User: Which surface of the target does this antibody Fv cover? The target is the bacterial molybdopterin synthase sulfur carrier subunit.

Target sequence: MRVTVKLFATFRDGRFKVEEWDLPEESRLMDVLQPLNIKPKEVAICLVNGRNVNEQHVLKDGDTIALFPPVGGG

Starting design: VH: QVQLVQSGAEVKKPGASVKVSCKASGYNALLLPLEWVRQAPRQGLEWMGEILFVSRRKRLNQKFKDRVTMTRDTSTSTVYMELSSLRSEDTAVYYCARLYFFDEESYWGQGTLVTVSS VL: DIVMTQTPLSLSVTPGQPASISCRSSQSVLTSNGDTSLYWYLHKPGQPPQLLIYEVSDRASGVPDRFSGSGSGTDFTLKISRVEAEDVGVYYCMQNKKMSPTFGGGTKVEIK

Predicted complex (target, then binder):
């Protein structure tokens, strides 16, 4: 299945802003983190088609995934 | 668990090319970025590059950019590394690997000895 | 490229005694996310390398607590509190700050 992966802020460093990927069927959002080498704890916001989801969310063909790191400051 | 199984040892003459394969198997093996690392006798580990199944993006160590070609075959879950214009200094064990997976684990193939001799 | 320099090149250690390996990077290995991209690997004879330490000081899965990592900036240390026969091999530090890993030259640890 084909998805669009969008990265924001520091996740773009050494990576990309937008890419299209070919994923296995039934892939979950956490499976997108593996090729990126992004740990689940590093993700502040996960959006699939504009909606907030968790890493266990099952992806579908045509989905757009957006990943945001935490904003700095304590 | 992911397993990485490499092709067998090779003996080549200077000026030839070698193509080493690495088959990934296991849960979500196609999501694993795969890297090539070599070790020449009495030398340390040297990273050669990275290839993905999910995208066309590749990363190559600039030292090898003119001699290394990396390819993939998603249908067989296999990546290939081809090193051309071989010299005696290319004699090494070549590993396919994932150097760290979420920092807690690494996956390594068994290694492929390539010997370049006249 | 970030150059990783290890000292010493080799150690010969009596079983049960401590060992210490130094690794220095040519520049900071702190990433934009605030993590320090510094790893240690052990390459035992006849086996592929194995991950020991990630992010300077965290032990990989299954690694005994006699292994500890420390350091900051550009200076890092791996310590083995009591060397055992199974610890023989070549130890490598590695950095991956910019998704272009480089390894140190290695430190061979032997039992005398």

Reply: It covers a strand, a neighboring helix and the loops around them, a surface mixing nonpolar and charged side chains. All structures and binding effects here are computed predictions, not experimental findings. Binder residues are marked VH or VL, and numbering runs sequentially along each chain.

User: VH Leu32 has no steady contact with the target. Would L32F strengthen the binder's grip?

Reply: No, it is predicted to weaken the grip. The variant has no reliable modelled pose, so contacts cannot explain the loss. The starting design remains the current lead.

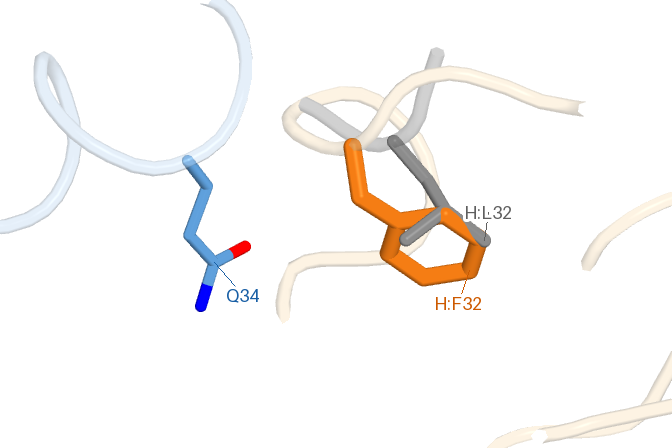
VH L32F near target Gln34, with the old side chain gray, the new one orange and target residues blue. Each close-up shows one of several predicted models, with close polar atoms joined by dashes; a bond that most other predictions lack is treated as absent in the text.

User: VH Pro33 rests against target Pro35. In what direction, if any, would P33L move binding?

Reply: Predicted binding stays about level, so the change is not kept. Leucine only grazes target Pro35, and VH Phe102 loses target Ile38. New contacts may compensate: VH Leu52 meets target Pro35, while VH Arg57 reaches target Phe16 and the Arg15 backbone.

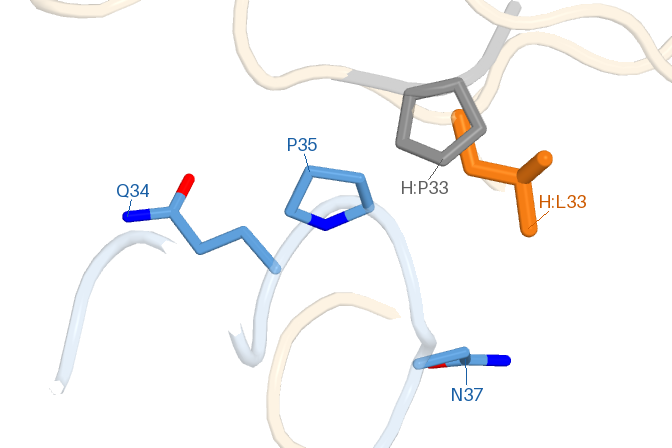
VH P33L with target Gln34, Pro35 and Asn37.

User: VH Arg98 brushes target Asn37, and VH Phe102 lies against target Gln34, Ile38 and Lys39. Does combining R98Y and F102Y hurt or help?

Reply: It hurts predicted binding badly. No dependable pose emerges, and with both changes made together, neither can be singled out as the cause.

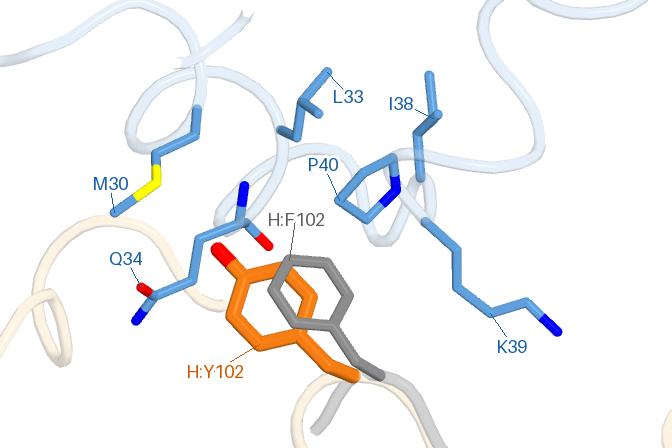
VH F102Y, laid onto the earlier design's pose, near target Gln34, Ile38 and Lys39.

User: VH Asn28 makes only glancing contact with target Asp31 and Gln34. Is the N28R design a stronger binder?

Reply: Yes, it is predicted to be stronger, and it becomes the current lead. Arginine forms a salt bridge with target Asp31. Its length and positive charge probably suit a carboxylate that the short, neutral asparagine hardly reaches.

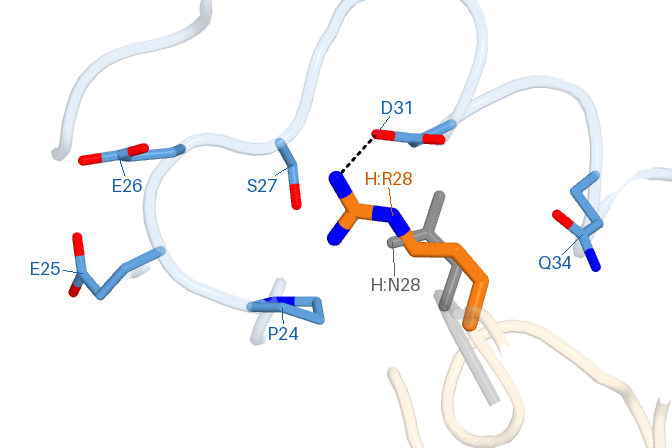
VH N28R with target Asp31, Gln34 and the stretch from Pro24 to Ser27.

User: Would P33Y, replacing VH Pro33 where it meets target Pro35, strengthen the grip?

Reply: No, the modelled grip is far weaker. Tyrosine still meets target Pro35, and some contacts appear elsewhere, but VH Leu31 loses target Gln34, VH Val54 loses target Leu23, and VL Ser32 loses its hydrogen bond to target Asp13. The large ring may shift how the binder sits.

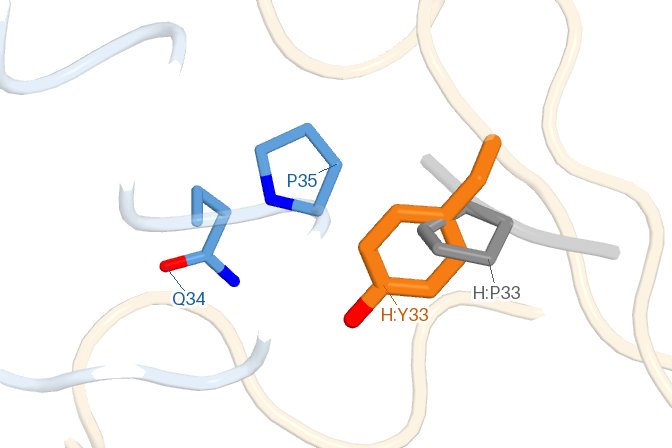
VH P33Y with target Gln34 and Pro35.

User: VH Leu52 only just reaches target Pro35. Which way, if at all, would L52W move binding?

Reply: Upward, by prediction, so L52W joins N28R in the current lead. Tryptophan nestles against target Trp21, Pro35 and Leu36, probably covering a nonpolar patch too broad for leucine. VH Arg98 gains a hydrogen bond to the target Pro35 backbone, and the VH Tyr100 backbone gains one to target Asn37. VH Phe102 also reaches target Met30, although VH Val54 leaves target Pro35.

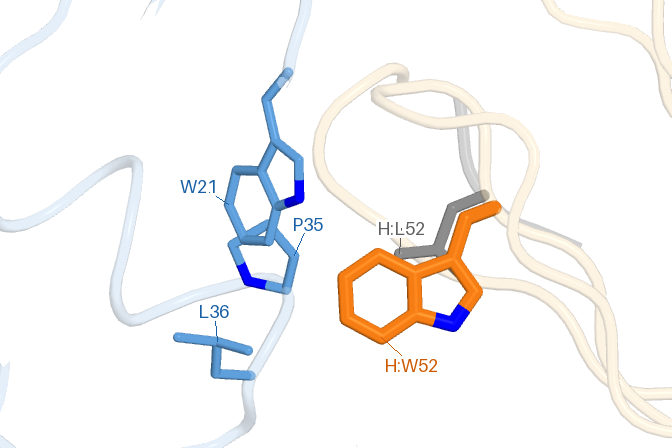
VH L52W with target Trp21, Pro35 and Leu36.

User: VH Arg57 now touches target Arg15 and Phe16, hydrogen-bonds to the Arg15 backbone and forms a salt bridge with target Glu19. Does R57D hurt or help?

Reply: It hurts computed binding severely. Aspartate puts a negative charge beside target Glu19, likely turning attraction into repulsion, and keeps none of arginine's other contacts.

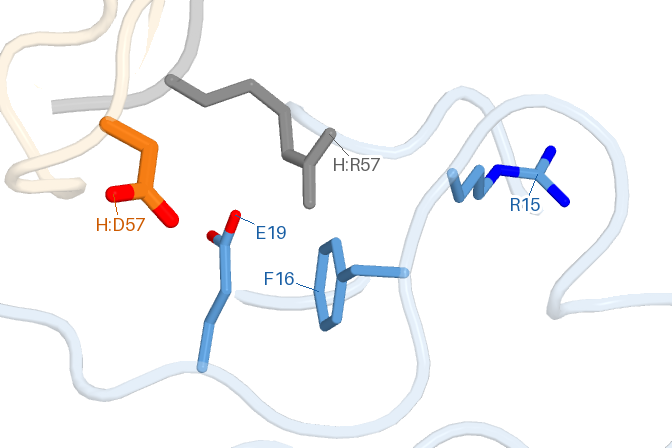
VH R57D with target Arg15, Phe16 and Glu19.

User: VL Met99 sits against target Gly14. Is the M99S design a stronger binder?

Reply: No, it is expected to bind about as well, and methionine stays. Serine makes no lasting target contact, which suggests that the Gly14 contact contributes little. Elsewhere, VH Val54 regains target Pro35 while VH Arg98 loses its hydrogen bond there.

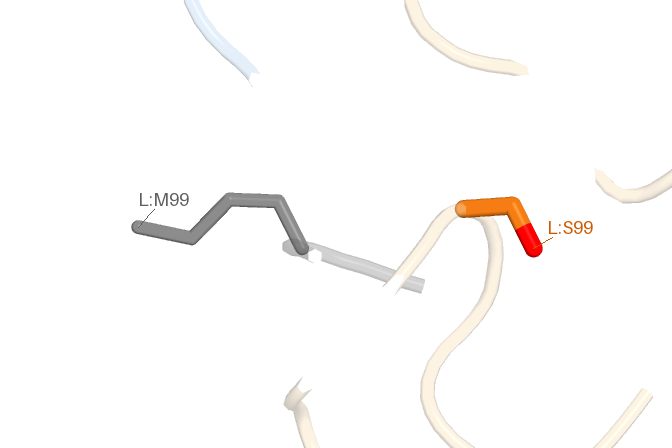
VL M99S, with the old binder laid onto the new pose and no target residue near enough to draw.

User: VH Pro33 contacts target Pro35, and VH Arg57 holds target Arg15, Phe16 and Glu19. Would P33L with R57Y tighten the grip?

Reply: No, the predicted grip weakens greatly. Leucine keeps the Pro35 contact, but tyrosine merely skims target Phe16 and Glu19. Backbone hydrogen bonds around target Pro35 and Asn37 disappear, though VH Arg98 bonds to Asn37 and VL Glu55 pairs with target Lys39. Losing arginine is the likelier cause, but P33L alone is neutral only in the starting design, so this is not a clean comparison.

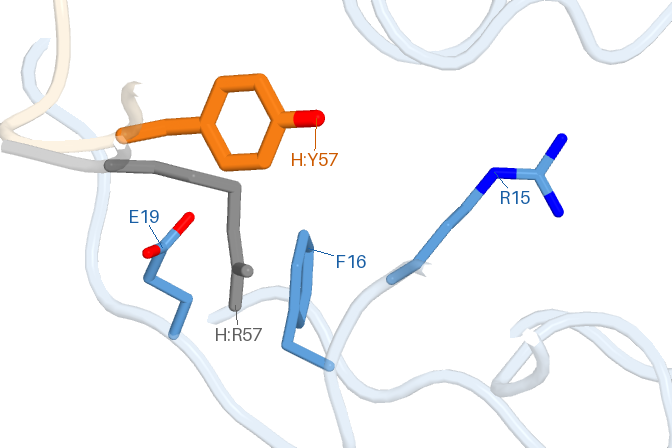
VH R57Y with target Arg15, Phe16 and Glu19.

User: With VH Pro33 still against target Pro35, in what direction, if any, would P33I move binding?

Reply: Downward, in the predictions. Isoleucine keeps that contact, but the hydrogen bonds from VH Arg98 to target Pro35 and from VH Tyr100 to target Asn37 are lost. Branching close to the backbone may make isoleucine harder to accommodate than leucine.

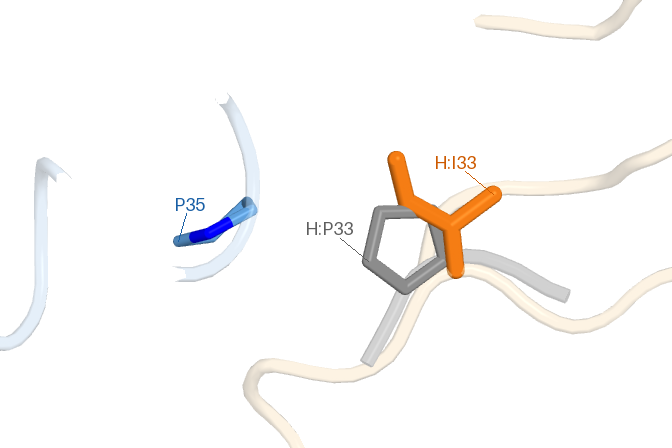
VH P33I with target Pro35.

User: VH Val54 lies against target Trp21 and Leu23 and shares a backbone hydrogen bond with target Asp22. Does V54R hurt or help?

Reply: It is predicted to hurt a great deal. There is no trustworthy pose to inspect, but a long, charged side chain plausibly fits poorly where nonpolar groups meet and two backbones pair.

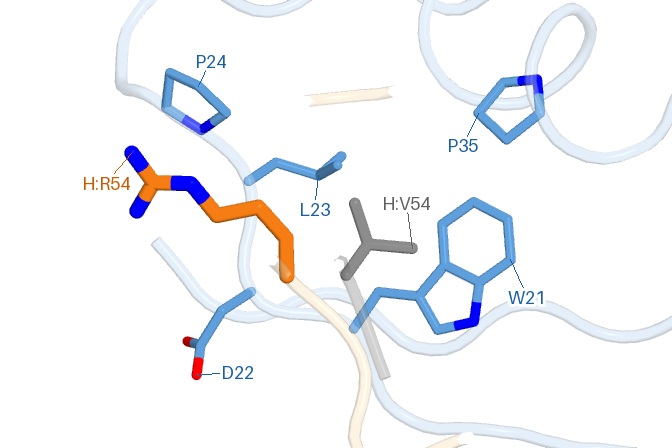
VH V54R with target Trp21, Asp22, Leu23, Pro24 and Pro35.

User: VH Trp52 covers target Trp21, Pro35 and Leu36. Is the W52K design a stronger binder?

Reply: No, it is modelled as weaker. Of those three, lysine retains only Pro35, and the hydrogen bonds that accompany tryptophan vanish. Like leucine, lysine seems to lack the broad surface this patch favors.

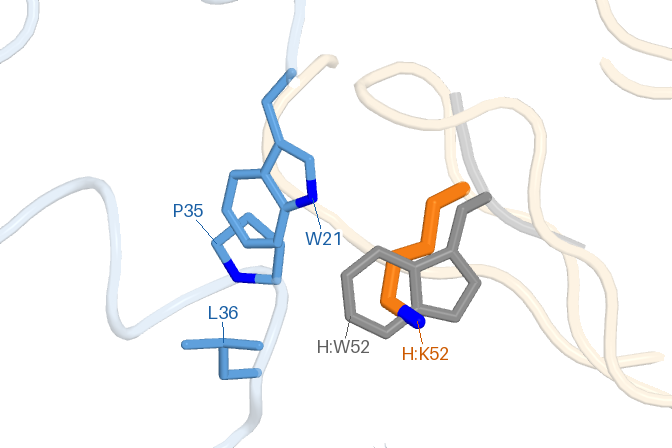
VH W52K with target Trp21, Pro35 and Leu36.

User: VH Phe101 touches target Gln34. VH Phe102 contacts target Met30, Gln34, Asn37, Ile38 and Lys39, with backbone hydrogen bonds to Asn37 and Lys39. Would F101Y with F102Y strengthen the grip?

Reply: Yes, predicted binding strengthens, and both changes enter the current lead. VH Tyr101 stays against target Gln34 and adds a hydrogen bond to it. VH Tyr102 keeps only target Gln34, Lys39 and the backbone bond to Asn37, while VH Val54 regains target Pro35. Hydroxyl-bearing rings may suit this polar edge, but neither change can take the credit alone.

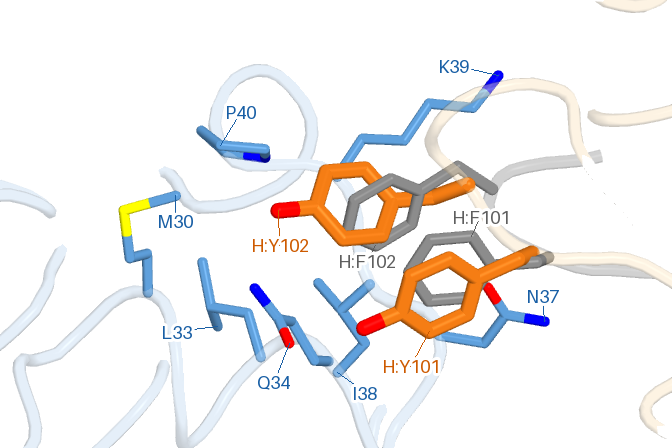
VH F101Y and F102Y with target Met30, Gln34, Asn37, Ile38 and Lys39.

User: VH Leu31 leans on target Asp31, Gln34 and Pro35, while VL Asn33 grazes target Thr10. Which way, if at all, would VH L31D with VL N33S move binding?

Reply: Computed binding moves downward. The new aspartate sits near the like charge of target Asp31, and the serine only brushes target Thr10 and Gly74. VH Arg28 and Ser55 gain contacts, but VH Tyr101 loses its hydrogen bond to target Gln34. Repulsion and lost leucine packing are plausible causes, though the two changes are not separated.

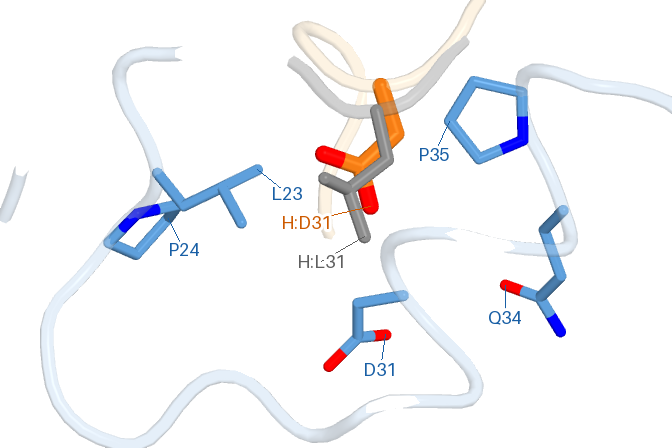
VH L31D with target Leu23, Pro24, Asp31, Gln34 and Pro35.

User: VH Tyr102 rests on target Gln34 and Lys39, with a backbone hydrogen bond to target Asn37. Does Y102E hurt or help?

Reply: It hurts predicted binding. Glutamate keeps the Gln34 and Asn37 contacts and even adds a hydrogen bond to Gln34, but it neither lies against Lys39 nor forms a salt bridge with it. VL Ser32 also loses target Thr10. An aromatic ring probably offers more here than a negative charge does.

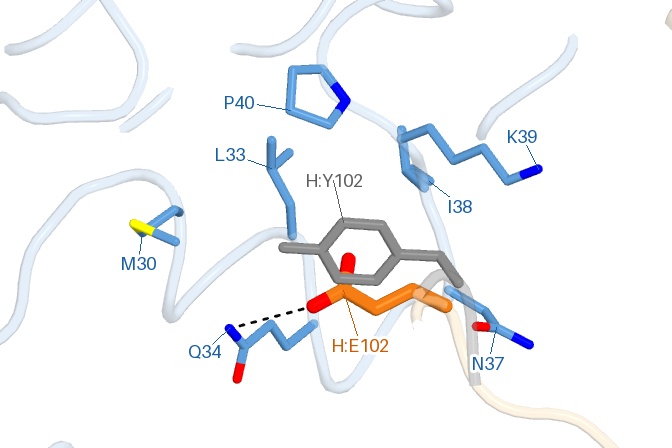
VH Y102E with target Gln34, Asn37 and Lys39.

User: Which design is best overall?

Reply: The one carrying VH N28R, L52W, F101Y and F102Y. It is predicted to bind far better than the start, and its interface is modelled with confidence.

Final design: VH: QVQLVQSGAEVKKPGASVKVSCKASGYRALLLPLEWVRQAPRQGLEWMGEIWFVSRRKRLNQKFKDRVTMTRDTSTSTVYMELSSLRSEDTAVYYCARLYYYDEESYWGQGTLVTVSS VL: DIVMTQTPLSLSVTPGQPASISCRSSQSVLTSNGDTSLYWYLHKPGQPPQLLIYEVSDRASGVPDRFSGSGSGTDFTLKISRVEAEDVGVYYCMQNKKMSPTFGGGTKVEIK

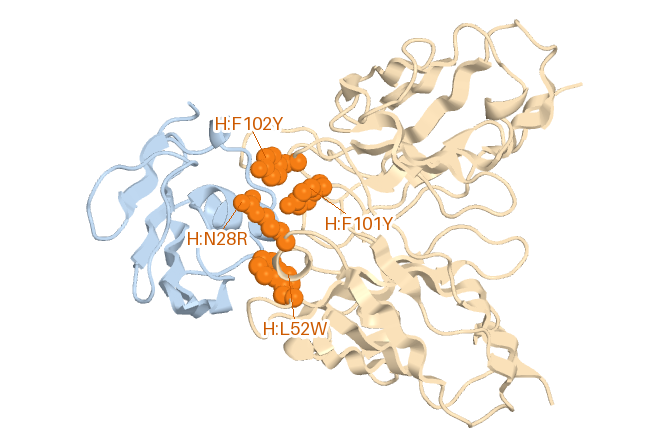
The final complex, with the target pale blue, the binder pale orange and side chains that differ from the start as orange spheres.

User: What does this target want from a binder?

Reply: The predictions favor a nonpolar center flanked by complementary charges, supplied mostly by VH. Over target Trp21, Leu23, Pro35 and Leu36, they favor a broad aromatic at VH position 52, compact VH Val54 with its backbone paired to target Asp22, and VH Leu31 and Pro33 against the helix.

On the flanks, they favor long, positive side chains: VH Arg28 for target Asp31 and VH Arg57 for target Glu19. Near target Gln34 and Lys39, they favor aromatic rings at VH positions 101 and 102, with the tyrosine pair ahead of the phenylalanine pair. Hydrogen bonds from VH Arg98 and Tyr100 to target Pro35 and Asn37 appear to support this arrangement, as do VL Ser32 and Glu55 at target Asp13 and Lys39.

They argue against acidic residues facing target Glu19 or, less certainly, Asp31, and against positive side chains at VH positions 52 and 54. They also disfavor tyrosine or isoleucine at VH position 33, phenylalanine at VH position 32 and glutamate at VH position 102.